# A nanobody against a bacterial HAD family hydrolase

The target is a hydrolase of the haloacid dehalogenase (HAD) family from a Chloroflexota bacterium, possibly one domain of a longer protein. Its binding site combines helices bearing aromatic and aliphatic side chains with loops that carry several charged ones. The binder is a 121-residue nanobody, numbered sequentially rather than by an antibody scheme. All structures and binding changes described here are computed predictions, not observations.

Target sequence: MIKAVLLDLFGTVVAYGDIEAGTREAWTGILDALRLLGADPPYEAFAADWQAQFLTPLRPEEDTEATLFLGKVLRLFRSYGLPEDRAAALHGVNACINAWDRHLALPEDVLPTLRALRERHALALVSNFDHPPCVRRLLKRLDLAPHFDAILISGELRIDKPDPRIFARALEMVGCAPEEALFVGDNLDADIAGARAVGCRAVLIDMQGRHGAYDGERITALGDLLGLLGS

Starting nanobody: QVQLVESGGGLVQAGGSLRLSCAASGFNFSKYAVRWYRQAPGKEREWVAAINPSGDKTYYADSVKGRFTISRDNAKNTVYLQMNSLKPEDTAVYYCNVVRVGFGTILENYWGQGTQVTVSA

Structure prediction before any mutation:
């Protein structure tokens, strides 16, 4: 019997728009910060550098800023031989996030689905994101925050999916055993493998059809959960 | 169909060398960053090294810096991990991870099945 539903945020509760155009517009905000400090690489070279920085964990001496995202932007500046200008980094992060926010959408079925799920389930949000203020602002703007009994953001906890500790924390906050929880997410490793490793039922949500060959439980819209849980 | 196949693992004495390969198929490999992770018995999977899509920027965990070198050959859709001066604490299953980032999230990632590296004292 499922007592709690644990949800990923990006690609699960909120939908990406045009990923290519949106990513380019958002990352140009970070490129503009490099330009303010005197570097002007071609976009494609910058984008490869930024992707590598994003994917590379900060060393302890690099994890000194309010958010991991800021720390990674400062490390990017250093890799270009630029000063670690915190105001420029914050400006670039904000420009990136504001542009990205314009490309996110809340599918029409999400709020009705969350309301229906709450009738019988505790809800938790579990998001891997390096800049928690972005998540908090988005949840407020879209009126999503009141629907969740727990909100876990990796950048606040310094624990990312698929680490079992973030799932254990979510289960503790909603007060249920792993076998009483359903995890819904769009990432086969962080969400699906991660949730299964701790004993949760896992459902892949695949809004953009990227995983048609997946042979486990798969849905294409959040509202499809109501059929899986309530028949 | 996406496939990642690691190879090159084995048993080696401390101080020795191994070269791991990860061969990719079923997608445009040159668009993806690649990371190596490892997992020792009873421990969490840990990041080892990363390389950007074009191959000109590389990153290493402190525990392997100066001993390991990541490289890629986009014409062959293959990434390599040259491991020198191996120590018993390098004993682990090594996994390649191919990943694409968009916005501020990981959009796609794929894992290989892993290859065992055992370093005897």
């Amino acid at each position: 019997m499922i007592k709690a539903v644990l949800l990923d945020l990006f690609g699960t509760v909120v939908a990406y728009g045009d990923i290519e155009a949106g990513t380019r517009e958002a990352w140009t905000g970070i490129l503009d910060a490099l330009r303010l400090l005197g570097a002007d690489p071609p976009y494609e070279a910058f984008a490869a550098d930024w992707q590598a920085q994003f994917l590379t964990p900060l060393r302890p001496e690099e994890d000194t800023e309010a958010t991991l995202f800021l720390g990674k932007v400062l490390r990017l500046f250093r890799s270009y031989g630029l000063p670690e200008d915190r105001a420029a980094a914050l400006h670039g992060v904000n420009a990136c996030i504001n542009a990205w926010d314009r490309h996110l959408a809340l599918p029409e079925d999400v709020l009705p689905t969350l309301r229906a799920l709450r009738e019988r389930h505790a809800l938790a949000l579990v998001s891997n994101f390096d800049h928690p203020p972005c998540v908090r602002r988005l949840l407020k703007r879209l009126d999503l925050a009141p629907h969740f009994d727990a909100i876990l953001i990796s950048g606040e906890l310094r624990i990312d999916k698929p680490d079992p500790r973030i799932f254990a924390r979510a289960l503790e906050m909603v007060g249920c055993a792993p076998e009483e929880a359903l995890f819904v997410g769009d990432n086969l490793d962080a969400d699906i493998a991660g949730a299964r490793a701790v004993g949760c039922r896992a459902v892949l949500i695949d809004m953009q059809g990227r995983h048609g060959a997946y042979d486990g439980e798969r849905i294409t819209a959040l509202g499809d959960l109501l059929g899986l849980l309530g028949s | 169909q996406v496939q990642l196949v690691e190879s090159g693992g084995g048993l080696v004495q401390a101080g020795g060398s191994l070269r791991l390969s990860c061969a990719a198929s079923g997608f445009n490999f040159s668009k993806y960053a690649v990371r190596w992770y490892r997992q020792a018995p009873g421990k969490e999977r840990e990041w080892v090294a990363a390389i950007n899509p074009s191959g000109d920027k590389t990153y290493y965990a402190d525990s392997v810096k100066g001993r390991f070198t990541i490289s890629r050959d986009n014409a062959k859709n293959t990434v390599y991990l040259q491991m020198n001066s191996l120590k018993p604490e390098d004993t682990a299953v090594y996994y390649c991870n191919v990943v694409r980032v968009g916005f501020g999230t990981i959009l796609e990632n794929y894992w290989g099945q892993g290859t065992q590296v055992t370093v005897s004292a």

Each mutant is made from the best design so far, called the working design, and compared with it.

## The CDR3 tip and its flanks

The A33Y, F103W mutant is predicted to perform on a par with the working design. In CDR1, Tyr33 leans on target Gln51 and Leu55, which alanine only grazed, and hydrogen-bonds to the backbone of target Ala48. In CDR3, Trp103 keeps the main-chain hydrogen bonds to target Thr23 and Trp27, but trades contacts such as target Ile19 for Phe10, while binder Thr105 loses target Trp100. The extra bulk brings no net advantage and is not kept.

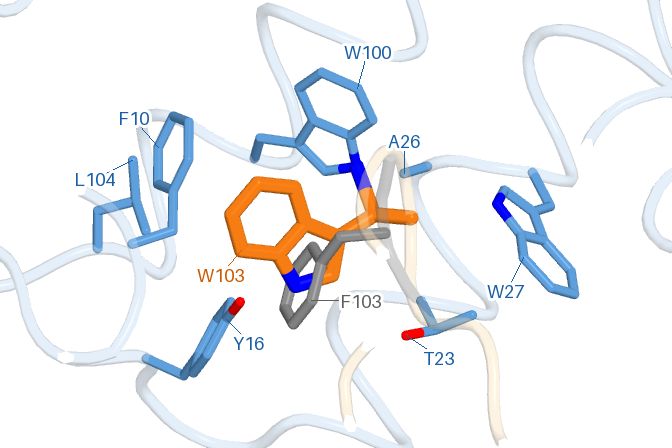
F103W near target Phe10, Tyr16, Trp27 and Trp100, with the old side chain gray, the new one orange and target residues blue. Each close-up shows one of several predicted models, with close polar atoms joined by dashes; only those that persist from model to model count as bonds in the text.

Introducing G102R and F103N greatly decreases predicted affinity. Binder Gly102 lay close to target Thr23 and Trp27, and Phe103 nestled among target Tyr16, Ile19 and Trp100. The mutant cannot be placed reliably, so its contacts are unknown. A long, charged side chain and a polar amide may suit this largely nonpolar hollow poorly.

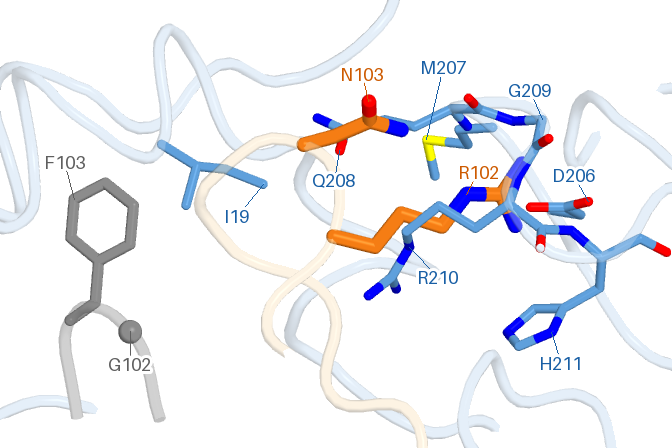
G102R and F103N laid onto the earlier design's pose, with target Ile19 and Asp206 to His211.

R35N with L107D hurts modelled binding severely. Arg35 in CDR1 rested against target Leu55, and Leu107 in CDR3 against target Tyr16. Again no dependable binding geometry emerges. Both replacements are short and polar, and plausibly cannot cover these surfaces as the original hydrocarbon chains did.

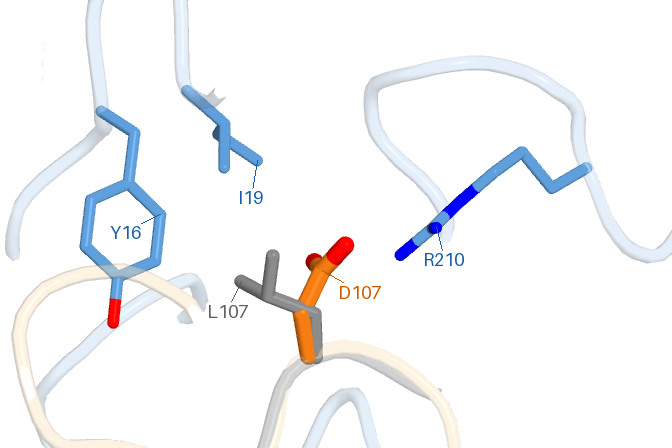
L107D with target Tyr16, Ile19 and Arg210.

The computed consequence of N52S and G102D is a loss. In CDR2, Ser52 only brushes target Ala48, which asparagine contacted firmly. Binder Asp102 gains a hydrogen bond to target Tyr16, but neighbouring Phe103 loses target Ile19 and His103. New hydrogen bonds elsewhere do not compensate, perhaps because a carboxylate is costly to strip of water here.

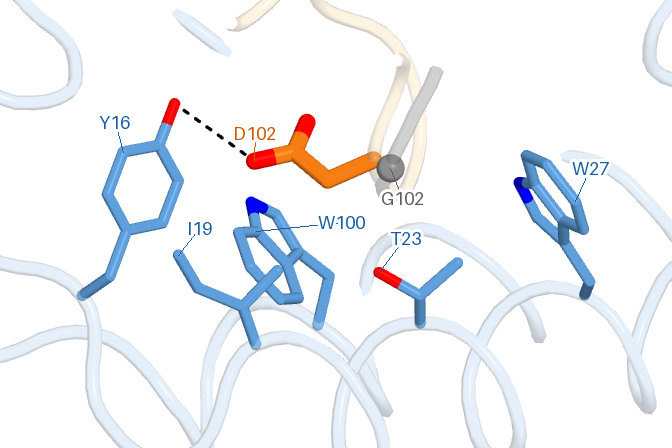
G102D among target Tyr16, Ile19, Thr23, Trp27 and Trp100.

## The CDR2 edge and the CDR3 contact surface

Compared with the working design, K57L with L107H is predicted to bind less well. Leu57 in CDR2 still touches target Asp49 but cannot form lysine's salt bridge. Binder His107 retains target Tyr16 and adds Ile19, though with a more polar side chain than leucine. Either change could be responsible.

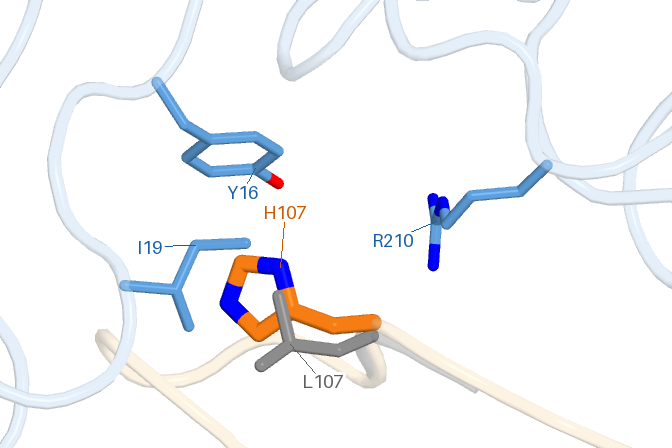
L107H beside target Tyr16, Ile19 and Arg210.

K57N with F103I is expected to leave the complex about as stable as before. Binder Asn57 also gives up the salt bridge to target Asp49. Binder Ile103 loses the main-chain hydrogen bonds and settles against target Ala26, Trp27, Cys96 and Trp100. Nearby, binder Thr105 exchanges its hydrogen bond to target Tyr16 for one to the Asn128 backbone. The salt bridge is thus dispensable in this setting, possibly because CDR3 rearranges. Neither change is retained.

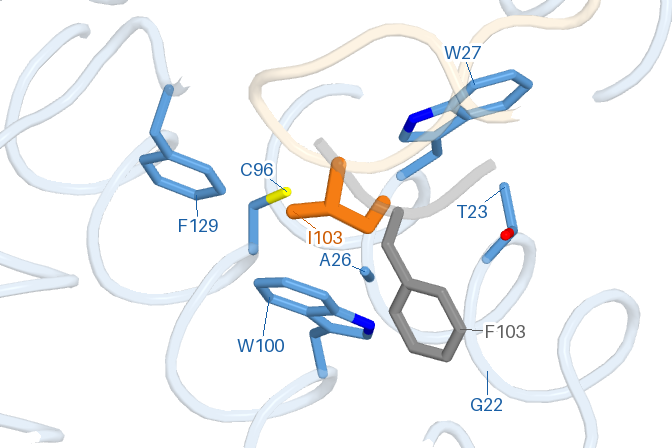
F103I among target Thr23, Ala26, Trp27, Cys96 and Trp100.

The R35N, G102A mutant performs worse than the working design in the prediction. Binder Asn35 no longer holds target Leu55, and framework Trp111 parts from target Asp189. Binder Ala102 makes only glancing contact with target Ile19 and Thr23. The shortened side chain at 35 is the likelier cause, although the two changes are not separated.

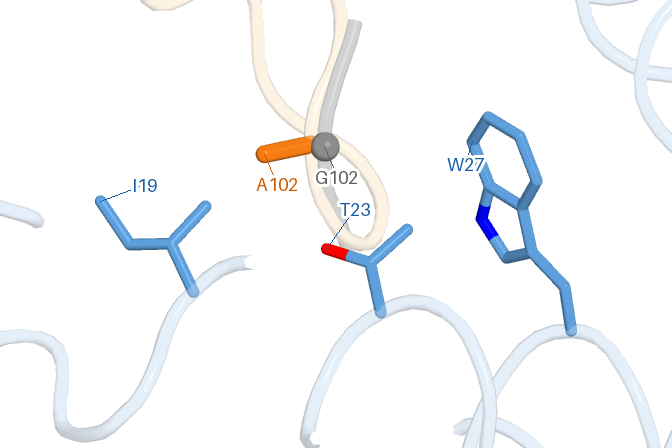
G102A near target Ile19, Thr23 and Trp27.

Introducing F103G and L107I leaves predicted affinity essentially unchanged. Binder Gly103 has no ring to bury, yet keeps the main-chain hydrogen bonds to target Thr23 and Trp27. Binder Ile107 spreads across target Tyr16, Ile19 and Trp100, and framework Arg45 pairs with target Asp189. The ring therefore appears replaceable, at least with these compensations. The starting sequence remains the working design.

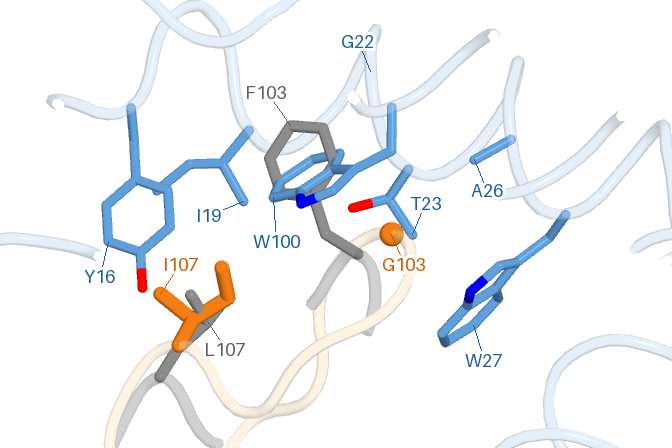
F103G and L107I with target Tyr16, Ile19, Thr23, Trp27 and Trp100.

Together, P53S, G102A and T105R help modelled binding greatly. In CDR3, Arg105 preserves threonine's contacts with target Phe10, Trp100 and Phe129 and its hydrogen bond to Tyr16, while adding a salt bridge to Asp8. Arginine seems well matched here, with a hydrocarbon stem for the aromatic walls and a charged tip for the acid.

Binder Ser53 and Ala102 touch the target only lightly, but CDR1 gains hydrogen bonds, from the main chain of Lys31 and Ala33 to target Gln51 and from Arg35 to the target Leu55 backbone. No single change can take the credit, and all three enter the working design.

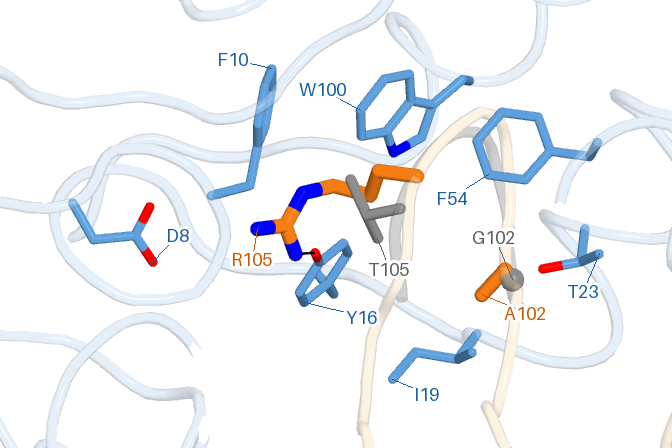
T105R and G102A with target Asp8, Phe10, Tyr16, Thr23 and Trp100.

The predicted result of R100W and L107W is a large loss. In CDR3, Trp100 removes a positive charge from the vicinity of target Arg210 but scarcely reaches target Glu20. Binder Trp107 contacts target Tyr16, Ile19 and Arg210, yet lacks leucine's main-chain hydrogen bond to target Asn187. CDR1 also loses its hydrogen bonds to target Gln51, suggesting that the bulky rings disturb how the whole nanobody sits.

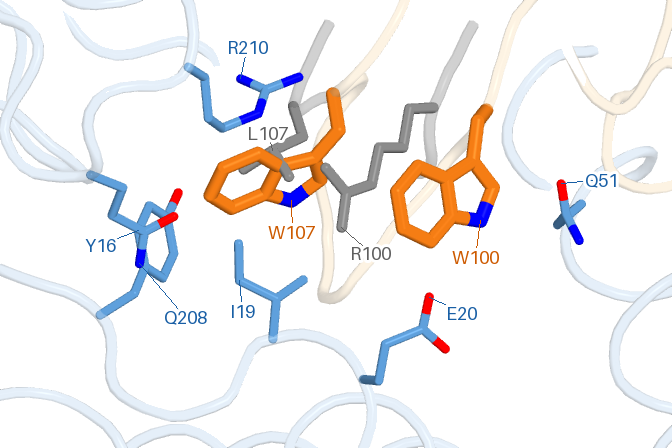
R100W and L107W with target Tyr16, Ile19, Glu20 and Arg210.

## CDR1 and CDR2 along the Gln51 helix

Set against the working design, the A33M, N52H, K57N mutant is computed to bind far more weakly. Binder Ala33 fitted closely against target Gln51 and Ala52, whereas methionine turns to Leu55 and forfeits the main-chain hydrogen bond. Binder His52 bonds to target Gln51 instead of Asp49, and Asn57 cannot supply the salt bridge. Since K57N was tolerated earlier, the damage may lie in abandoning Asp49 at both positions while also unseating CDR1.

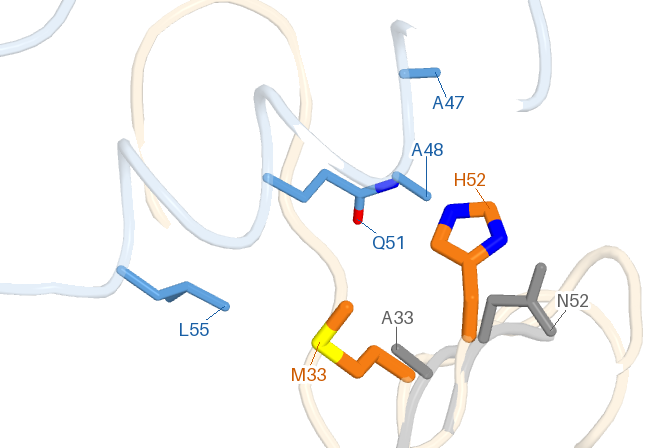
A33M and N52H with target Ala48, Gln51 and Leu55, the old binder laid onto the new pose.

S54D with K57T is expected to weaken the complex sharply. In CDR2, Ser54 skimmed target Ala48, but aspartate makes no lasting contact. Binder Thr57 offers target Asp49 a hydrogen bond in place of the salt bridge, and binder Ala33 loses its bond to target Gln51. Adding a negative charge and removing a positive one probably suits this acidic patch badly.

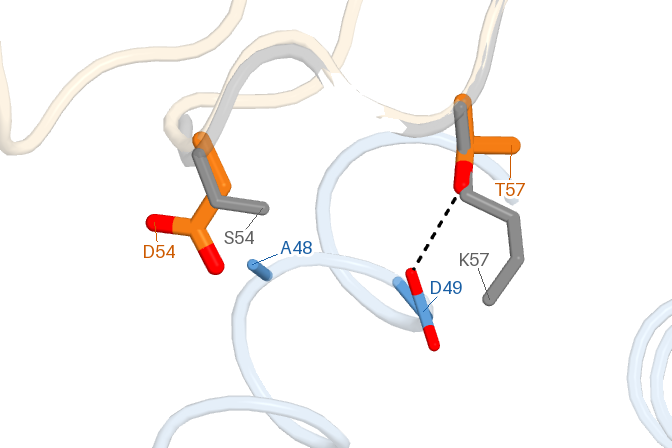
S54D and K57T near target Ala48 and Asp49.

The Y32N, Y59V mutant is predicted to perform far worse than the working design. Tyr59 in CDR2 lay across target Ala52, Gln53 and Thr56 and hydrogen-bonded to Gln53, while valine reaches only Thr56. In CDR1, Asn32 loses tyrosine's faint contact with target Gln51, and the flanking main-chain hydrogen bonds vanish. These tyrosines may help hold both loops against the helix.

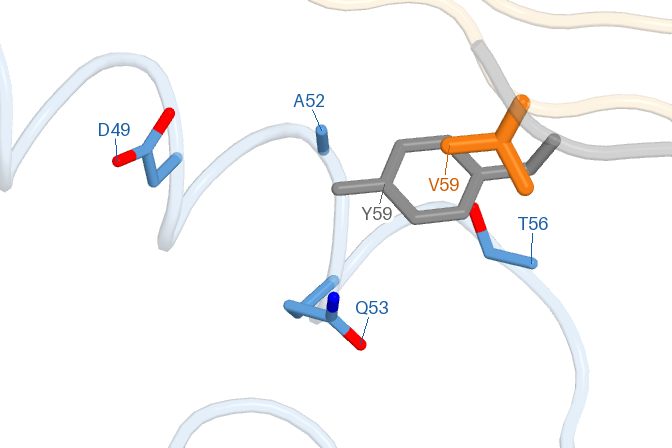
Y59V beside target Asp49, Ala52, Gln53 and Thr56.

## The helix face and the aromatic hollow

Introducing S54I and F103Y increases predicted affinity. Binder Ile54 covers target Ala45 and Ala48, a small nonpolar patch that serine hardly used. Binder Tyr103 keeps phenylalanine's contacts and adds a hydrogen bond to the target Asp18 backbone, although binder Trp111 loses its bond to target Asp189. Either change could supply the gain, and both are carried forward.

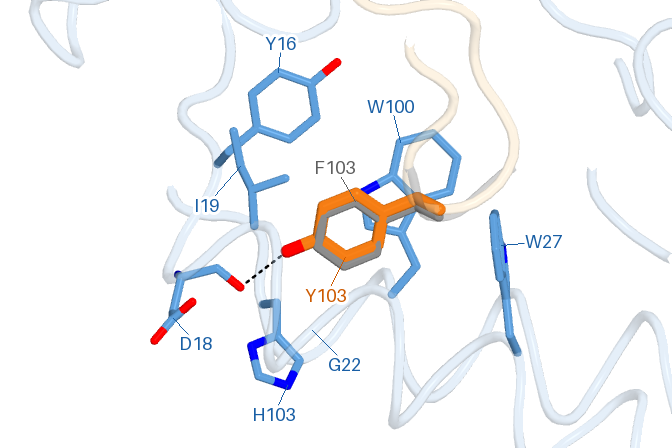
F103Y among target Tyr16, Asp18, Ile19, Trp27 and Trp100.

D56S with Y59P badly hurts modelled binding. Ser56 in CDR2 removes a like charge near target Asp49, which ought to be favourable. However, binder Pro59 loses all of tyrosine's hold on the helix, and binder Lys31 and Ala33 again release target Gln51. New salt bridges to target Glu20 do not make up for this. As with valine, losing the ring at 59 is a plausible cause.

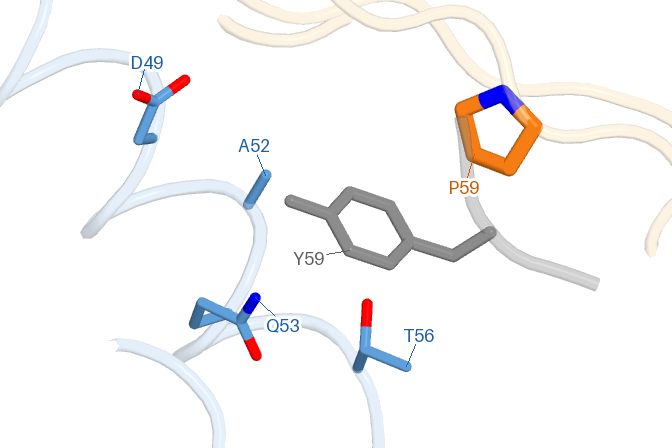
Y59P beside target Asp49, Ala52, Gln53 and Thr56.

The computed effect of Y103G and G104P is a gain. Binder Gly103 sheds the ring's contacts but keeps its main-chain hydrogen bonds to target Thr23 and Trp27. Binder Pro104 fits against target Phe69, Ile97, Trp100 and Phe129, in a pocket that glycine left mostly unfilled, and may also stiffen the loop. Binder Ala102 now meets target Trp100, and Leu107 and Glu108 reach target Arg210. Glycine at 103 brought no gain in an earlier setting, which points to the proline or to the pairing. Both changes are kept.

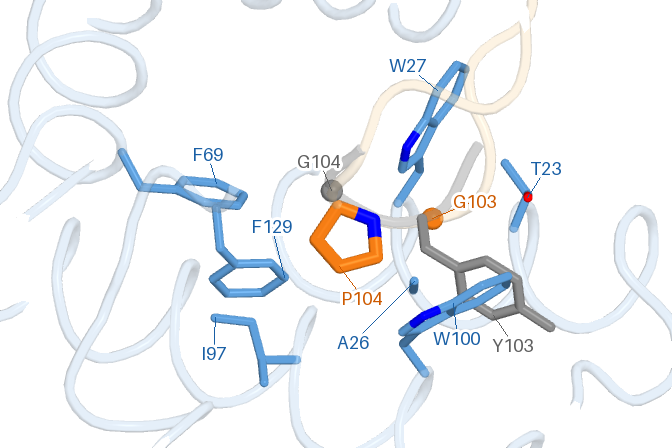
Y103G and G104P with target Thr23, Trp27, Phe69, Ile97, Trp100 and Phe129.

## What the target asks of a binder

The best design carries P53S, S54I, G102A, F103G, G104P and T105R. It is predicted to bind far better than the starting nanobody, and its interface is modelled with confidence.

Final nanobody: QVQLVESGGGLVQAGGSLRLSCAASGFNFSKYAVRWYRQAPGKEREWVAAINSIGDKTYYADSVKGRFTISRDNAKNTVYLQMNSLKPEDTAVYYCNVVRVAGPRILENYWGQGTQVTVSA

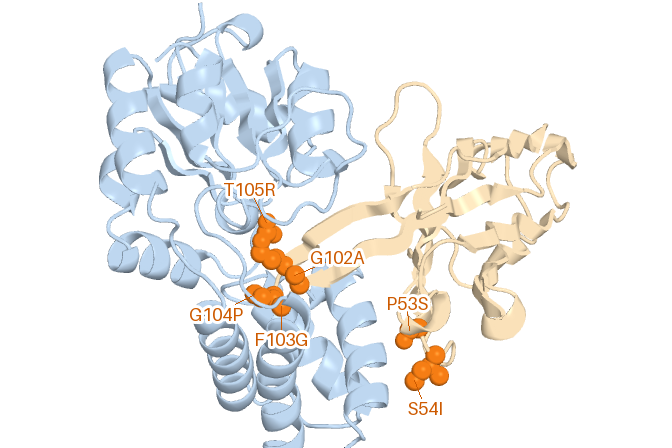
The final complex, with the target pale blue, the binder pale orange and side chains that differ from the start as orange spheres.

In CDR3, the predictions favor a compact tip, with alanine at 102, a main chain at 103 that bonds to target Thr23 and Trp27, and proline at 104 in the aromatic pocket. A ring at 103 is optional. Arginine suits 105, against target Phe10, Tyr16 and Phe129, though its salt bridge to Asp8 is not evident in the final model. Position 107 is best kept aliphatic, as leucine or isoleucine.

Along the Gln51 helix, they favor binder Ala33 close to target Gln51, the long Arg35 over target Leu55, and the Tyr59 ring across target Ala52 to Thr56. Binder Asn52 and Lys57 provide polar and positive partners for target Asp49, and a nonpolar residue at 54 covers target Ala48.

The predictions disfavor charge at binder position 102, polar or oversized groups at 107, an acid at 54, and shorter side chains at 35 or 59. Changes that break the CDR1 main-chain bonds to target Gln51 consistently fare poorly. Because every mutant combines changes, these preferences remain inferences from the combinations tried.